Designing a minibinder against a Cellvibrio acyl-CoA hydrolase

Target, acyl-CoA hydrolase from Cellvibrio: MPAHTESPTGTLTLQTISMPADTNPFGDIFGGWVMAQMDIAGAIHANEVAKGRVTTVAVGSMSFIRPVPVGAIISCYTSTRRIGNTSIRVWVEVWIKDFLTQKISLVTEGEYIYVALDEQGHKRPVRLGNG

Starting binder: DAWMIVFAILDSFLPFGGAEVSIIQDEEDGLPKFTVDIKDKDTGEEYRLIIFINSDGTYRVEVEERES

The predicted pose of the binder on its target:
Amino acid sequence: MPAHTESPTGTLTLQTISMPADTNPFGDIFGGWVMAQMDIAGAIHANEVAKGRVTTVAVGSMSFIRPVPVGAIISCYTSTRRIGNTSIRVWVEVWIKDFLTQKISLVTEGEYIYVALDEQGHKRPVRLGNG
Amino acid sequence: DAWMIVFAILDSFLPFGGAEVSIIQDEEDGLPKFTVDIKDKDTGEEYRLIIFINSDGTYRVEVEERES
């Protein structure tokens, strides 16, 4: 099956299975659920970058390219797009796999923006002065 | 947290034929406020949701339909 892109970019950060409770009446997975999985994956990635607590502050333009069927294994790939003073911009791609052909297809992609926090919940530099 | 509430609300609003979505968190009267812009890629129709999160965790959604 030809794909929109050939393969994911970034690191596999989250893999989960879509469940019937996450579907609309037509059997497709709710887009909000997919966005929540992307946020979890992005936060895991940003936490590693910041070596500490992060919080979501924005989602940039993201594209829903194709529906996710129930029972699909989804894979969230993450990569760092930019590190600002307190912010981390994480690119998140969601791919599904066709069990028969083993081909993977991009279903959603977008940019999630996180901010590093100290233990008191205040913004802090991503790099603590040296790194 | 408030982002998970927002994502759950979006289950009701996202078009299935393809969409571009952006979300910005702000605040109003010290409480979380989310502005969500949605563009249906097939029709070009644009929607804006304003989601206000109350101190007890309940919420209110205002919906604007915008034409491109």

All structures and binding outcomes here are computed predictions, not laboratory measurements.

Say we put L10→K and E20→A into the starting binder. Gain, loss, or no real change in binding?

Result: A large predicted loss. The binder's L10, on its helix, rests against target M35, while E20, on its first strand, only grazes target M62 and S63. The candidate has no reliable bound position. A charge beside greasy methionine is a plausible cause, though the two mutations are not separated. The starting binder remains the working design.

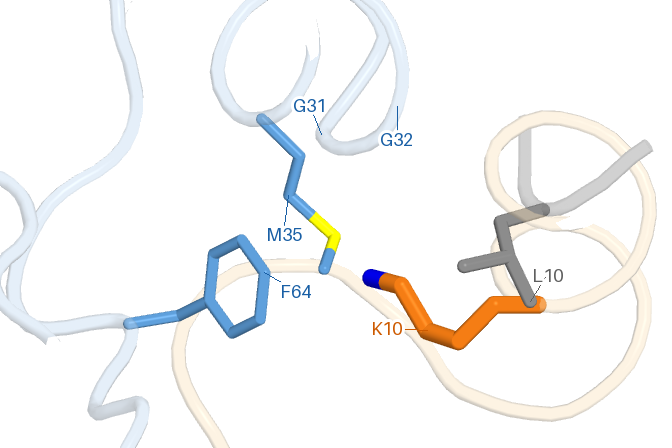
L10→K near target G31, G32, M35 and F64, with the old side chain gray, the new one orange and target residues blue. Here and below, any dashes link polar atoms that lie close in one sampled model; the discussion ignores those that don't recur across predictions.

How do W3→L and F7→W affect the binder compared with the working design?

Result: The candidate is predicted to underperform it by far. On the binder's helix, W3 lies along target T56 to V59 and hydrogen-bonds to the T56 backbone, while F7 covers target G32, M35, A36 and D39. No dependable complex emerges after the mutations. Leucine cannot supply tryptophan's side-chain hydrogen bond, and tryptophan may be too bulky at position 7.

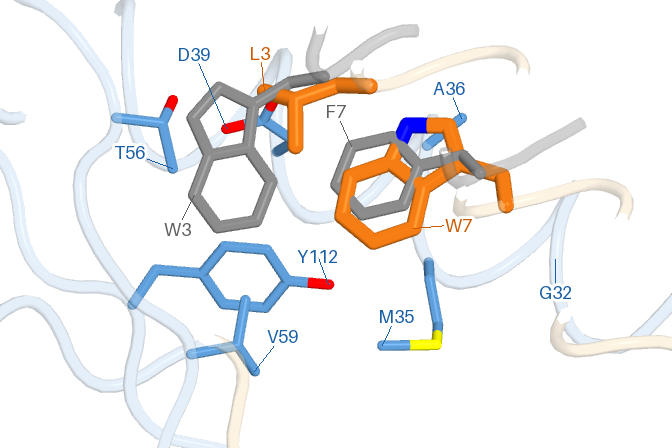
F7→W and W3→L beside target G32, M35, A36, D39, T56 and V59.

How does a candidate with D11→F and S22→L bind relative to the working design?

Result: It is expected to bind more weakly. The binder's helix residue D11 touches target F30 and G32 and hydrogen-bonds to the backbone of G32 and W33. Its strand residue S22 only brushes target V59 to S61. The candidate cannot be placed with confidence, perhaps because phenylalanine has no polar atoms to offer that backbone.

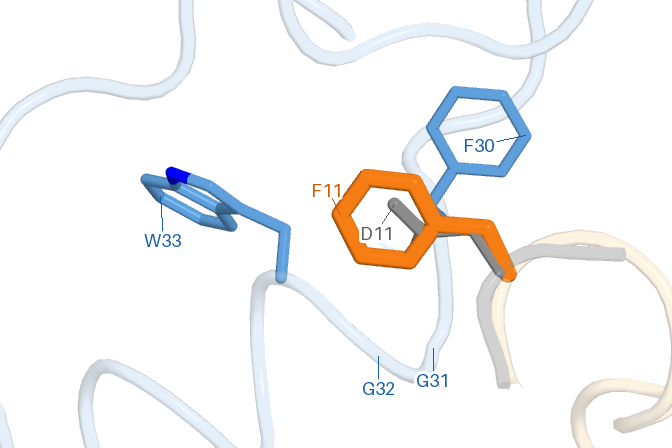
D11→F next to target F30, G31, G32 and W33.

Suppose we introduce A19→M and I23→F. Does binding rise, fall or hold steady?

Result: Predicted binding falls sharply. Both residues belong to the binder's first strand, which pairs with a target strand: A19 bonds backbone to backbone with target F64, and I23 does so with target V59 while also leaning on it. The candidate's placement is uncertain. Larger side chains may keep the strands from closing together.

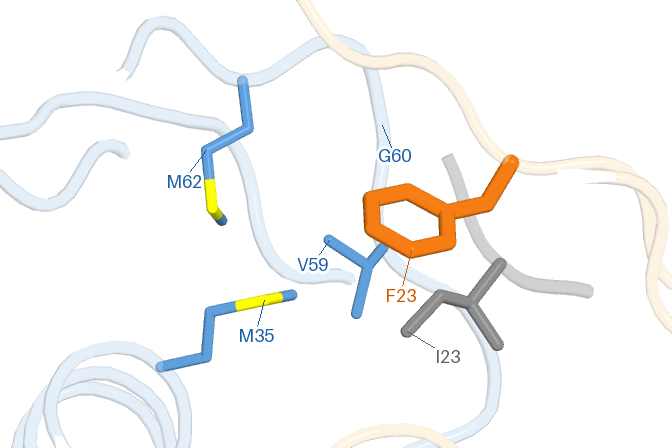
I23→F with target M35, V59, G60 and M62.

How does the binder fare with F7→Y and F16→H?

Result: It is predicted to outperform the working design. Binder Y7 keeps the ring's contacts with target G32, M35, A36 and D39 and adds a hydrogen bond to D39. In the binder's loop, F16 sits against target N24, whereas H16 only skims N24 and D28. A hydroxyl meeting a carboxylate is an attractive explanation, although H16 may contribute. Both mutations are carried forward.

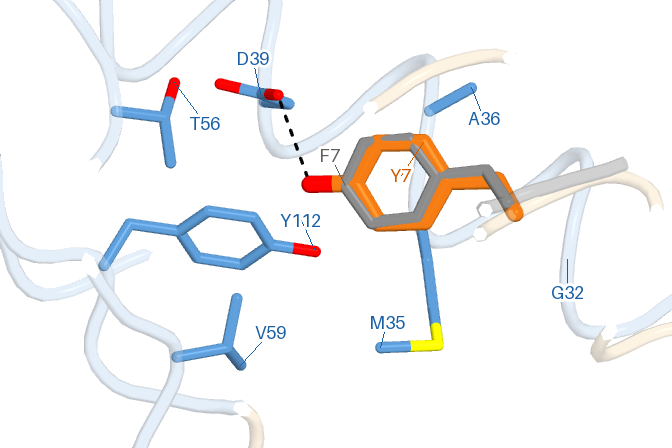
F7→Y among target G32, M35, A36 and D39.

With H16→W and I23→M, is binding tighter, weaker or unchanged?

Result: Modelled binding is weaker than the working design's. Binder W16 trades histidine's faint contacts for packing against target D28, I29, F30 and P67. Binder M23 keeps isoleucine's backbone bond and packing with target V59. The contacts do not explain the decline, and they show that touching more of the target need not help.

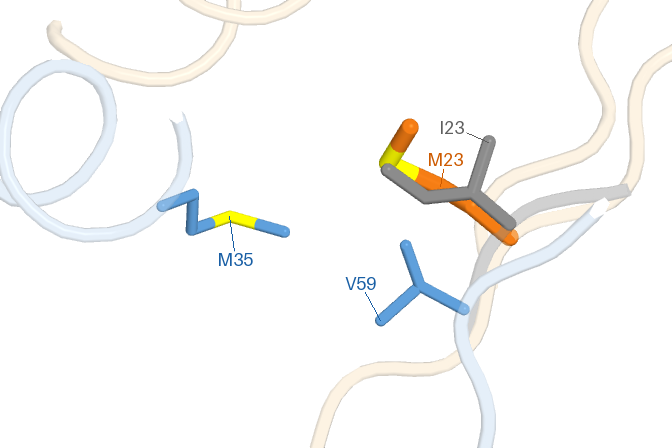
I23→M beside target M35 and V59.

Say we engineer in G18→R and E20→K. Gain, loss, or little difference?

Result: A large predicted gain. In the binder's loop, G18 grazes target F64, and R18 grazes F64 and I65. On the strand, E20's light touch on target M62 and S63 gives way to a hydrogen bond from K20 to target S61. Binder A19 also settles against target F64. Snugger strand pairing or a less negative binder may be responsible, but neither mutation can be credited alone. Both join the working design.

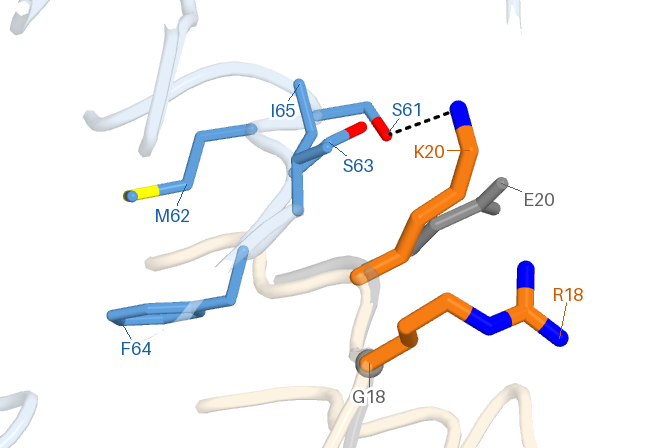
E20→K and G18→R along target S61 to I65.

How does a candidate carrying D11→N and K41→L compare with the working design?

Result: It is predicted to roughly match it. Binder N11 touches target F30 as aspartate does and keeps the hydrogen bond to the G32 backbone, but not the one to W33. Binder V21 loses contact with target M35, and the binder's loop position 41 has no lasting contact either way. Asparagine's similar size and polarity may make it an adequate substitute. The working design is unchanged.

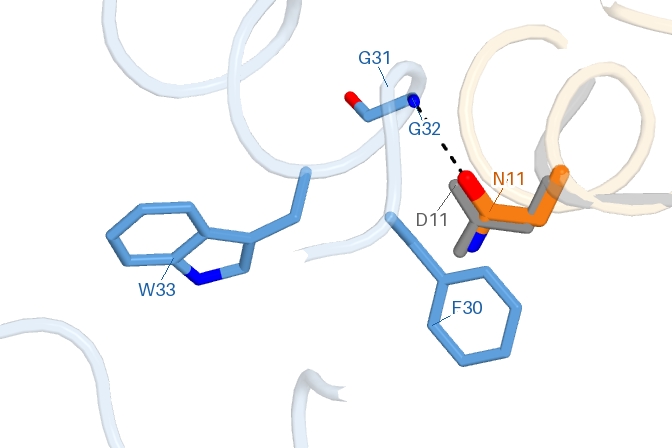
D11→N near target F30, G31, G32 and W33.

How tightly does a candidate with A8→R and D11→N bind?

Result: It is computed to bind more tightly than the working design. Here binder N11 preserves aspartate's contact with target F30 and its bonds to the G32 and W33 backbone. Helix position 8 makes no steady contact as alanine or arginine, so the contacts leave the gain unexplained. The previous candidate points toward R8, perhaps acting through charge, but that comparison also differs at position 41. Both mutations are kept.

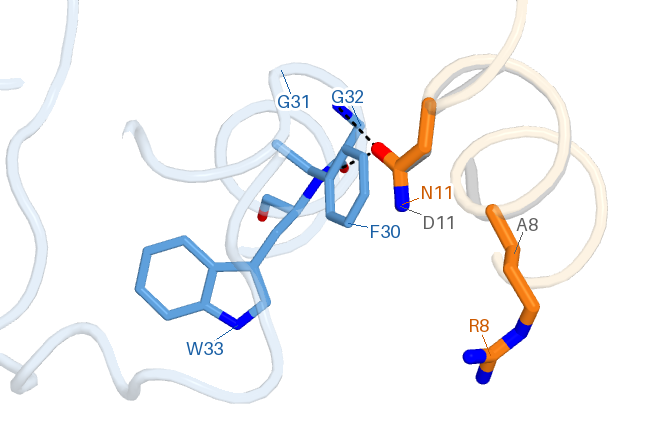
D11→N and A8→R with target F30 to W33.

Suppose the binder receives H16→F and V21→W. Does it gain, lose or stay level?

Result: It loses heavily in the prediction. In the working design, binder H16 now rests on target F26, whereas F16 lies against target F64, R66 and P67. On the strand, W21 keeps valine's backbone bond to target M62 and its packing with M35 and F64, and adds packing with M62. Binder K20 gains packing with target S61, but L10 loses target M35, and L14 loses target G31 and F64. The large indole may crowd these leucines off their shared hydrophobic patch.

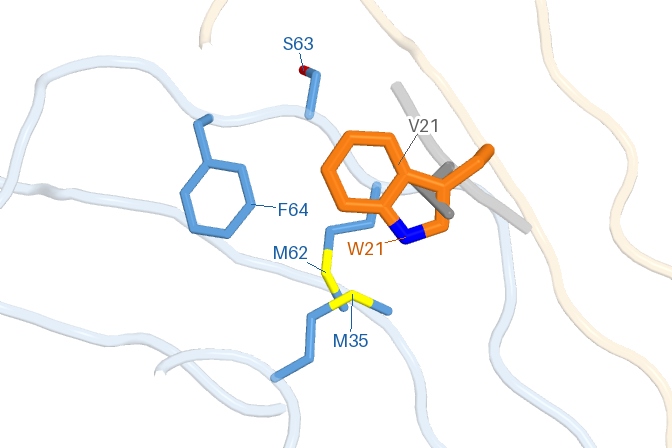
V21→W among target M35, M62, S63 and F64.

What do P32→A and E67→T do to the binder's performance?

Result: The candidate is expected to perform about like the working design. Binder position 32, on the second strand, and position 67, near the chain's end, have no steady target contact before or after. Binder V21 picks up packing with target M62, without evident benefit. Neither mutation is retained.

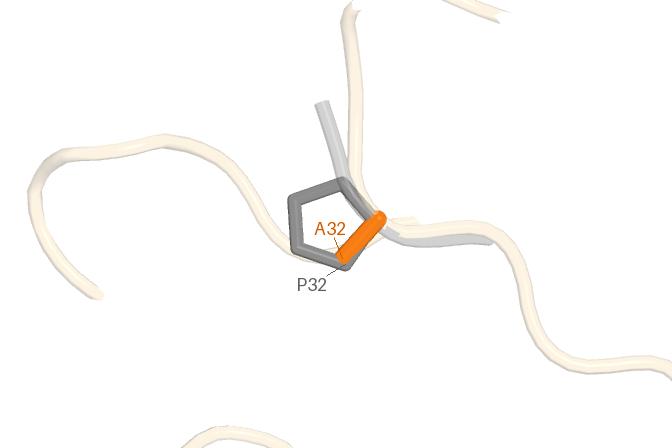
P32→A, with no target residue close enough to draw.

How does binding with S55→A and S68→N compare with the working design's?

Result: Predicted binding is about the same. Both serines lie in binder loops, and neither they nor their replacements engage the target consistently, which probably accounts for the indifference. The working design stays as it is.

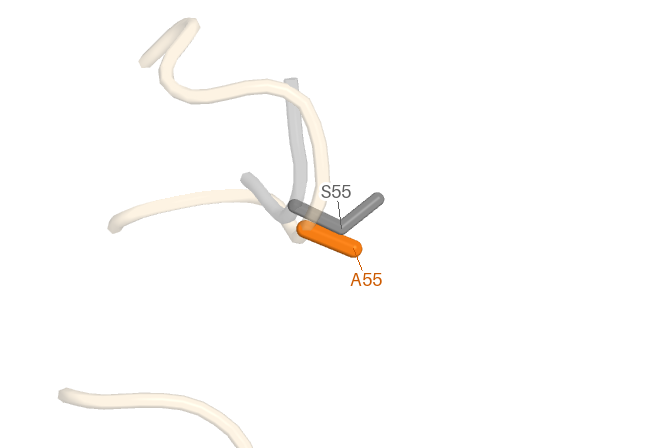
S55→A, with no target residue near enough to show.

Say we make H16→I and A19→W. Gain, loss, or no real change?

Result: A large computed loss. Binder I16 touches target D28 in place of histidine's partner, F26. Binder W19 keeps the backbone bond to target F64 but loses the packing that alanine makes there. Together with the earlier methionine, this suggests that position 19 has room only for a small side chain, though each comes with another mutation.

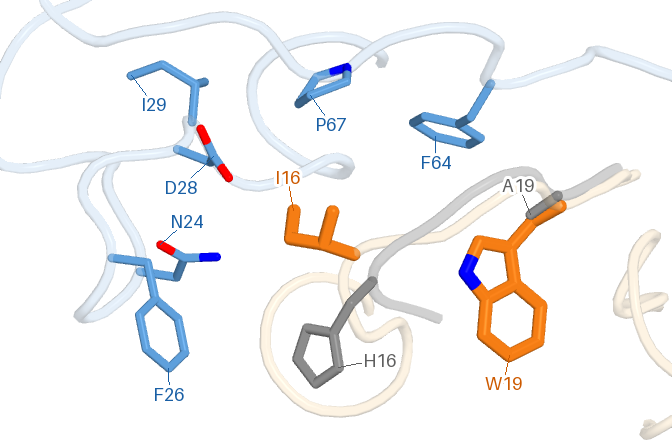
A19→W and H16→I near target F26, D28, F64 and P67.

How does the binder measure up with Y7→F and I23→V?

Result: It is predicted to underperform the working design. Binder F7 covers the same target residues as tyrosine but lacks the hydrogen bond to D39. Binder V23 retains the backbone bond and packing with target V59. This supports a role for the tyrosine hydroxyl, although the smaller valine could also cost something.

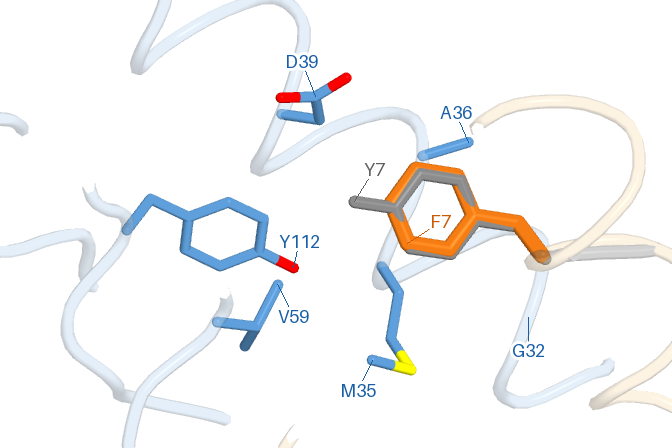
Y7→F beside target G32, M35, A36 and D39.

Does a candidate with R18→H and K20→H bind more tightly, more weakly or just as the working design does?

Result: More weakly, by prediction. In the working design, R18 brushes target F64 and I65, and K20 now only skims target S61 to S63. Binder H18 packs against I65, and H20 packs against and hydrogen-bonds to S63, while H16 loses target F26. That lost contact or the reduced positive charge may outweigh the new contacts, since histidine is mostly uncharged at neutral pH.

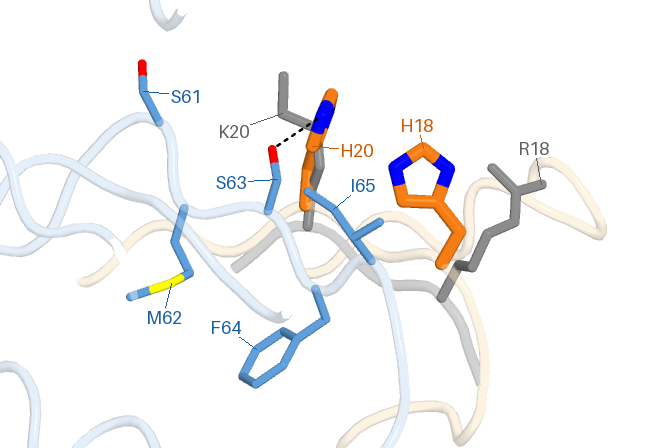
K20→H and R18→H along target S61 to I65.

Suppose we introduce L14→M and S22→R. Does binding improve, decline or hold?

Result: Modelled binding declines. The binder's loop residue L14 touches target G31 and F64, but M14 reaches only F64. Binder position 22 grazes target V59 and G60 as either serine or arginine. Branched leucine may fit this spot better than the more flexible methionine, though a cost from R22 cannot be excluded.

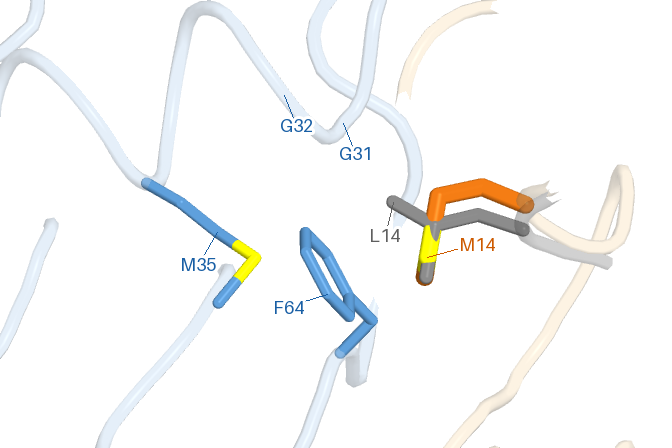
L14→M with target G31, G32, M35 and F64.

How do N11→L and I23→M affect the binder relative to the working design?

Result: The candidate is predicted to fall far short, with no trustworthy bound arrangement. Binder N11 hydrogen-bonds to the backbone of target G32 and W33, which a leucine side chain cannot do, and I23 pairs with target V59. An earlier candidate with M23 keeps its V59 contacts, so suspicion falls mainly on lost polarity at position 11, as with phenylalanine there.

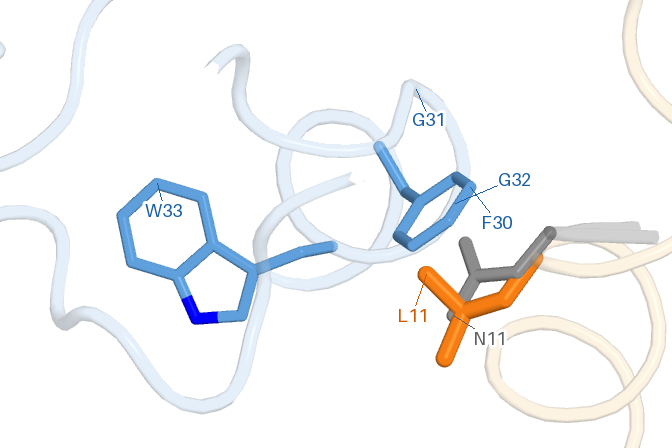
N11→L next to target F30, G31, G32 and W33.

How well does a candidate with Y7→E and V21→R bind?

Result: It is expected to bind far more weakly than the working design, and its position on the target is unresolved. Glutamate would replace the binder's Y7 ring with a negative charge near target D39. Arginine would put a charge where V21 nestles against target M35 and F64. Either could disrupt the interface.

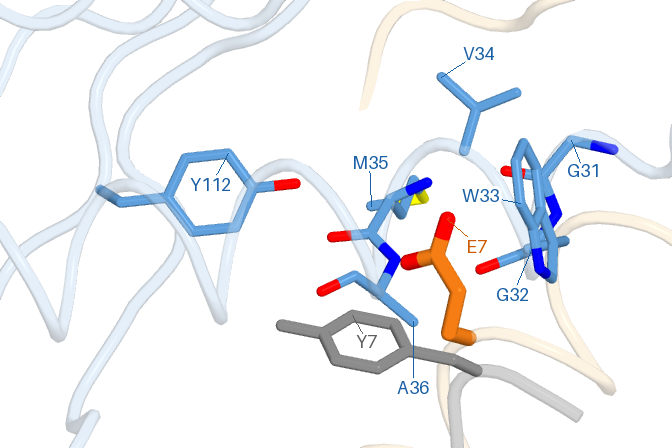
Y7→E, with the candidate laid onto the working design's pose, near target G31 to A36 and Y112.

Say we build in Y7→M and L14→F. Gain, loss, or much the same?

Result: A large predicted loss, with no convincing complex. Methionine lacks the ring that binder Y7 lays on the target helix and the hydroxyl it offers target D39. Phenylalanine may be too wide for L14's place against target G31 and F64. The two effects cannot be told apart, and neither mutation is kept.

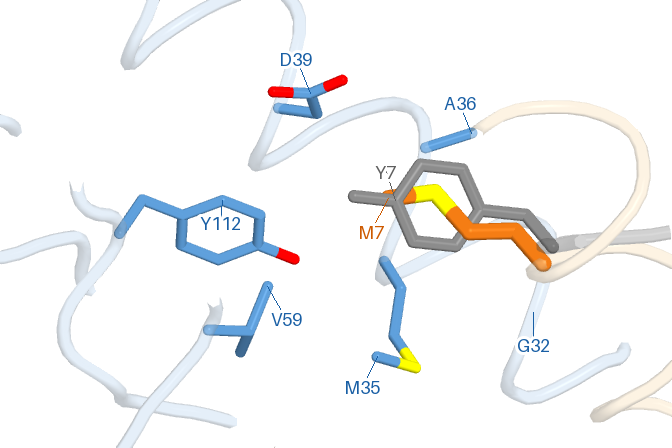
Y7→M among target G32, M35, A36 and D39.

The best design overall carries F7→Y, A8→R, D11→N, F16→H, G18→R and E20→K. It is predicted to bind far better than the starting binder, with a confidently modelled interface.

Final binder: DAWMIVYRILNSFLPHGRAKVSIIQDEEDGLPKFTVDIKDKDTGEEYRLIIFINSDGTYRVEVEERES

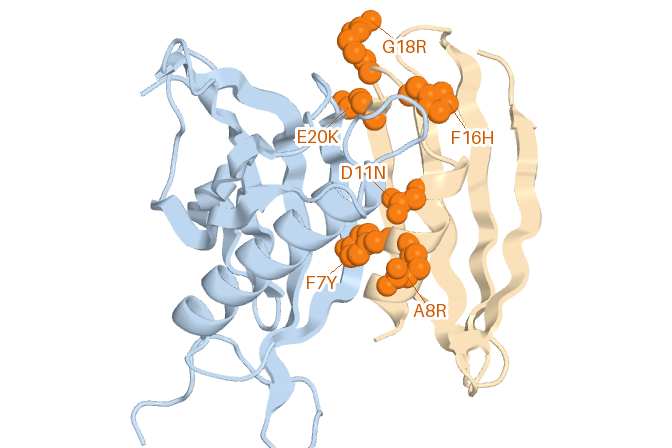
The final complex, with the target pale blue, the binder pale orange and side chains that differ from the start as orange spheres.

The predictions favor a binder that pairs a strand with the target's strand and lays a helix alongside, though every preference for a single position is inferred from paired mutations. Binder A19, V21, I23 and Q25 bond through their backbones to target F64, M62, V59 and V57, respectively. The favored side chains are small at 19 and branched and hydrophobic at 21 and 23, with positive residues at 18 and 20.

On the binder's helix and following loop, the predictions favor W3 along target T56 to V59, tyrosine at 7 reaching target D39, and asparagine or aspartate at 11 for the backbone of target G32 and W33. Binder L10 and L14 cover target M35, G31 and F64, H16 meets target F26, and R8 may help without direct contact. They argue against charges at binder positions 7, 10 and 21, hydrophobic residues at 11, and extra bulk at 14, 19, 21 and 23, even where a larger side chain adds contacts.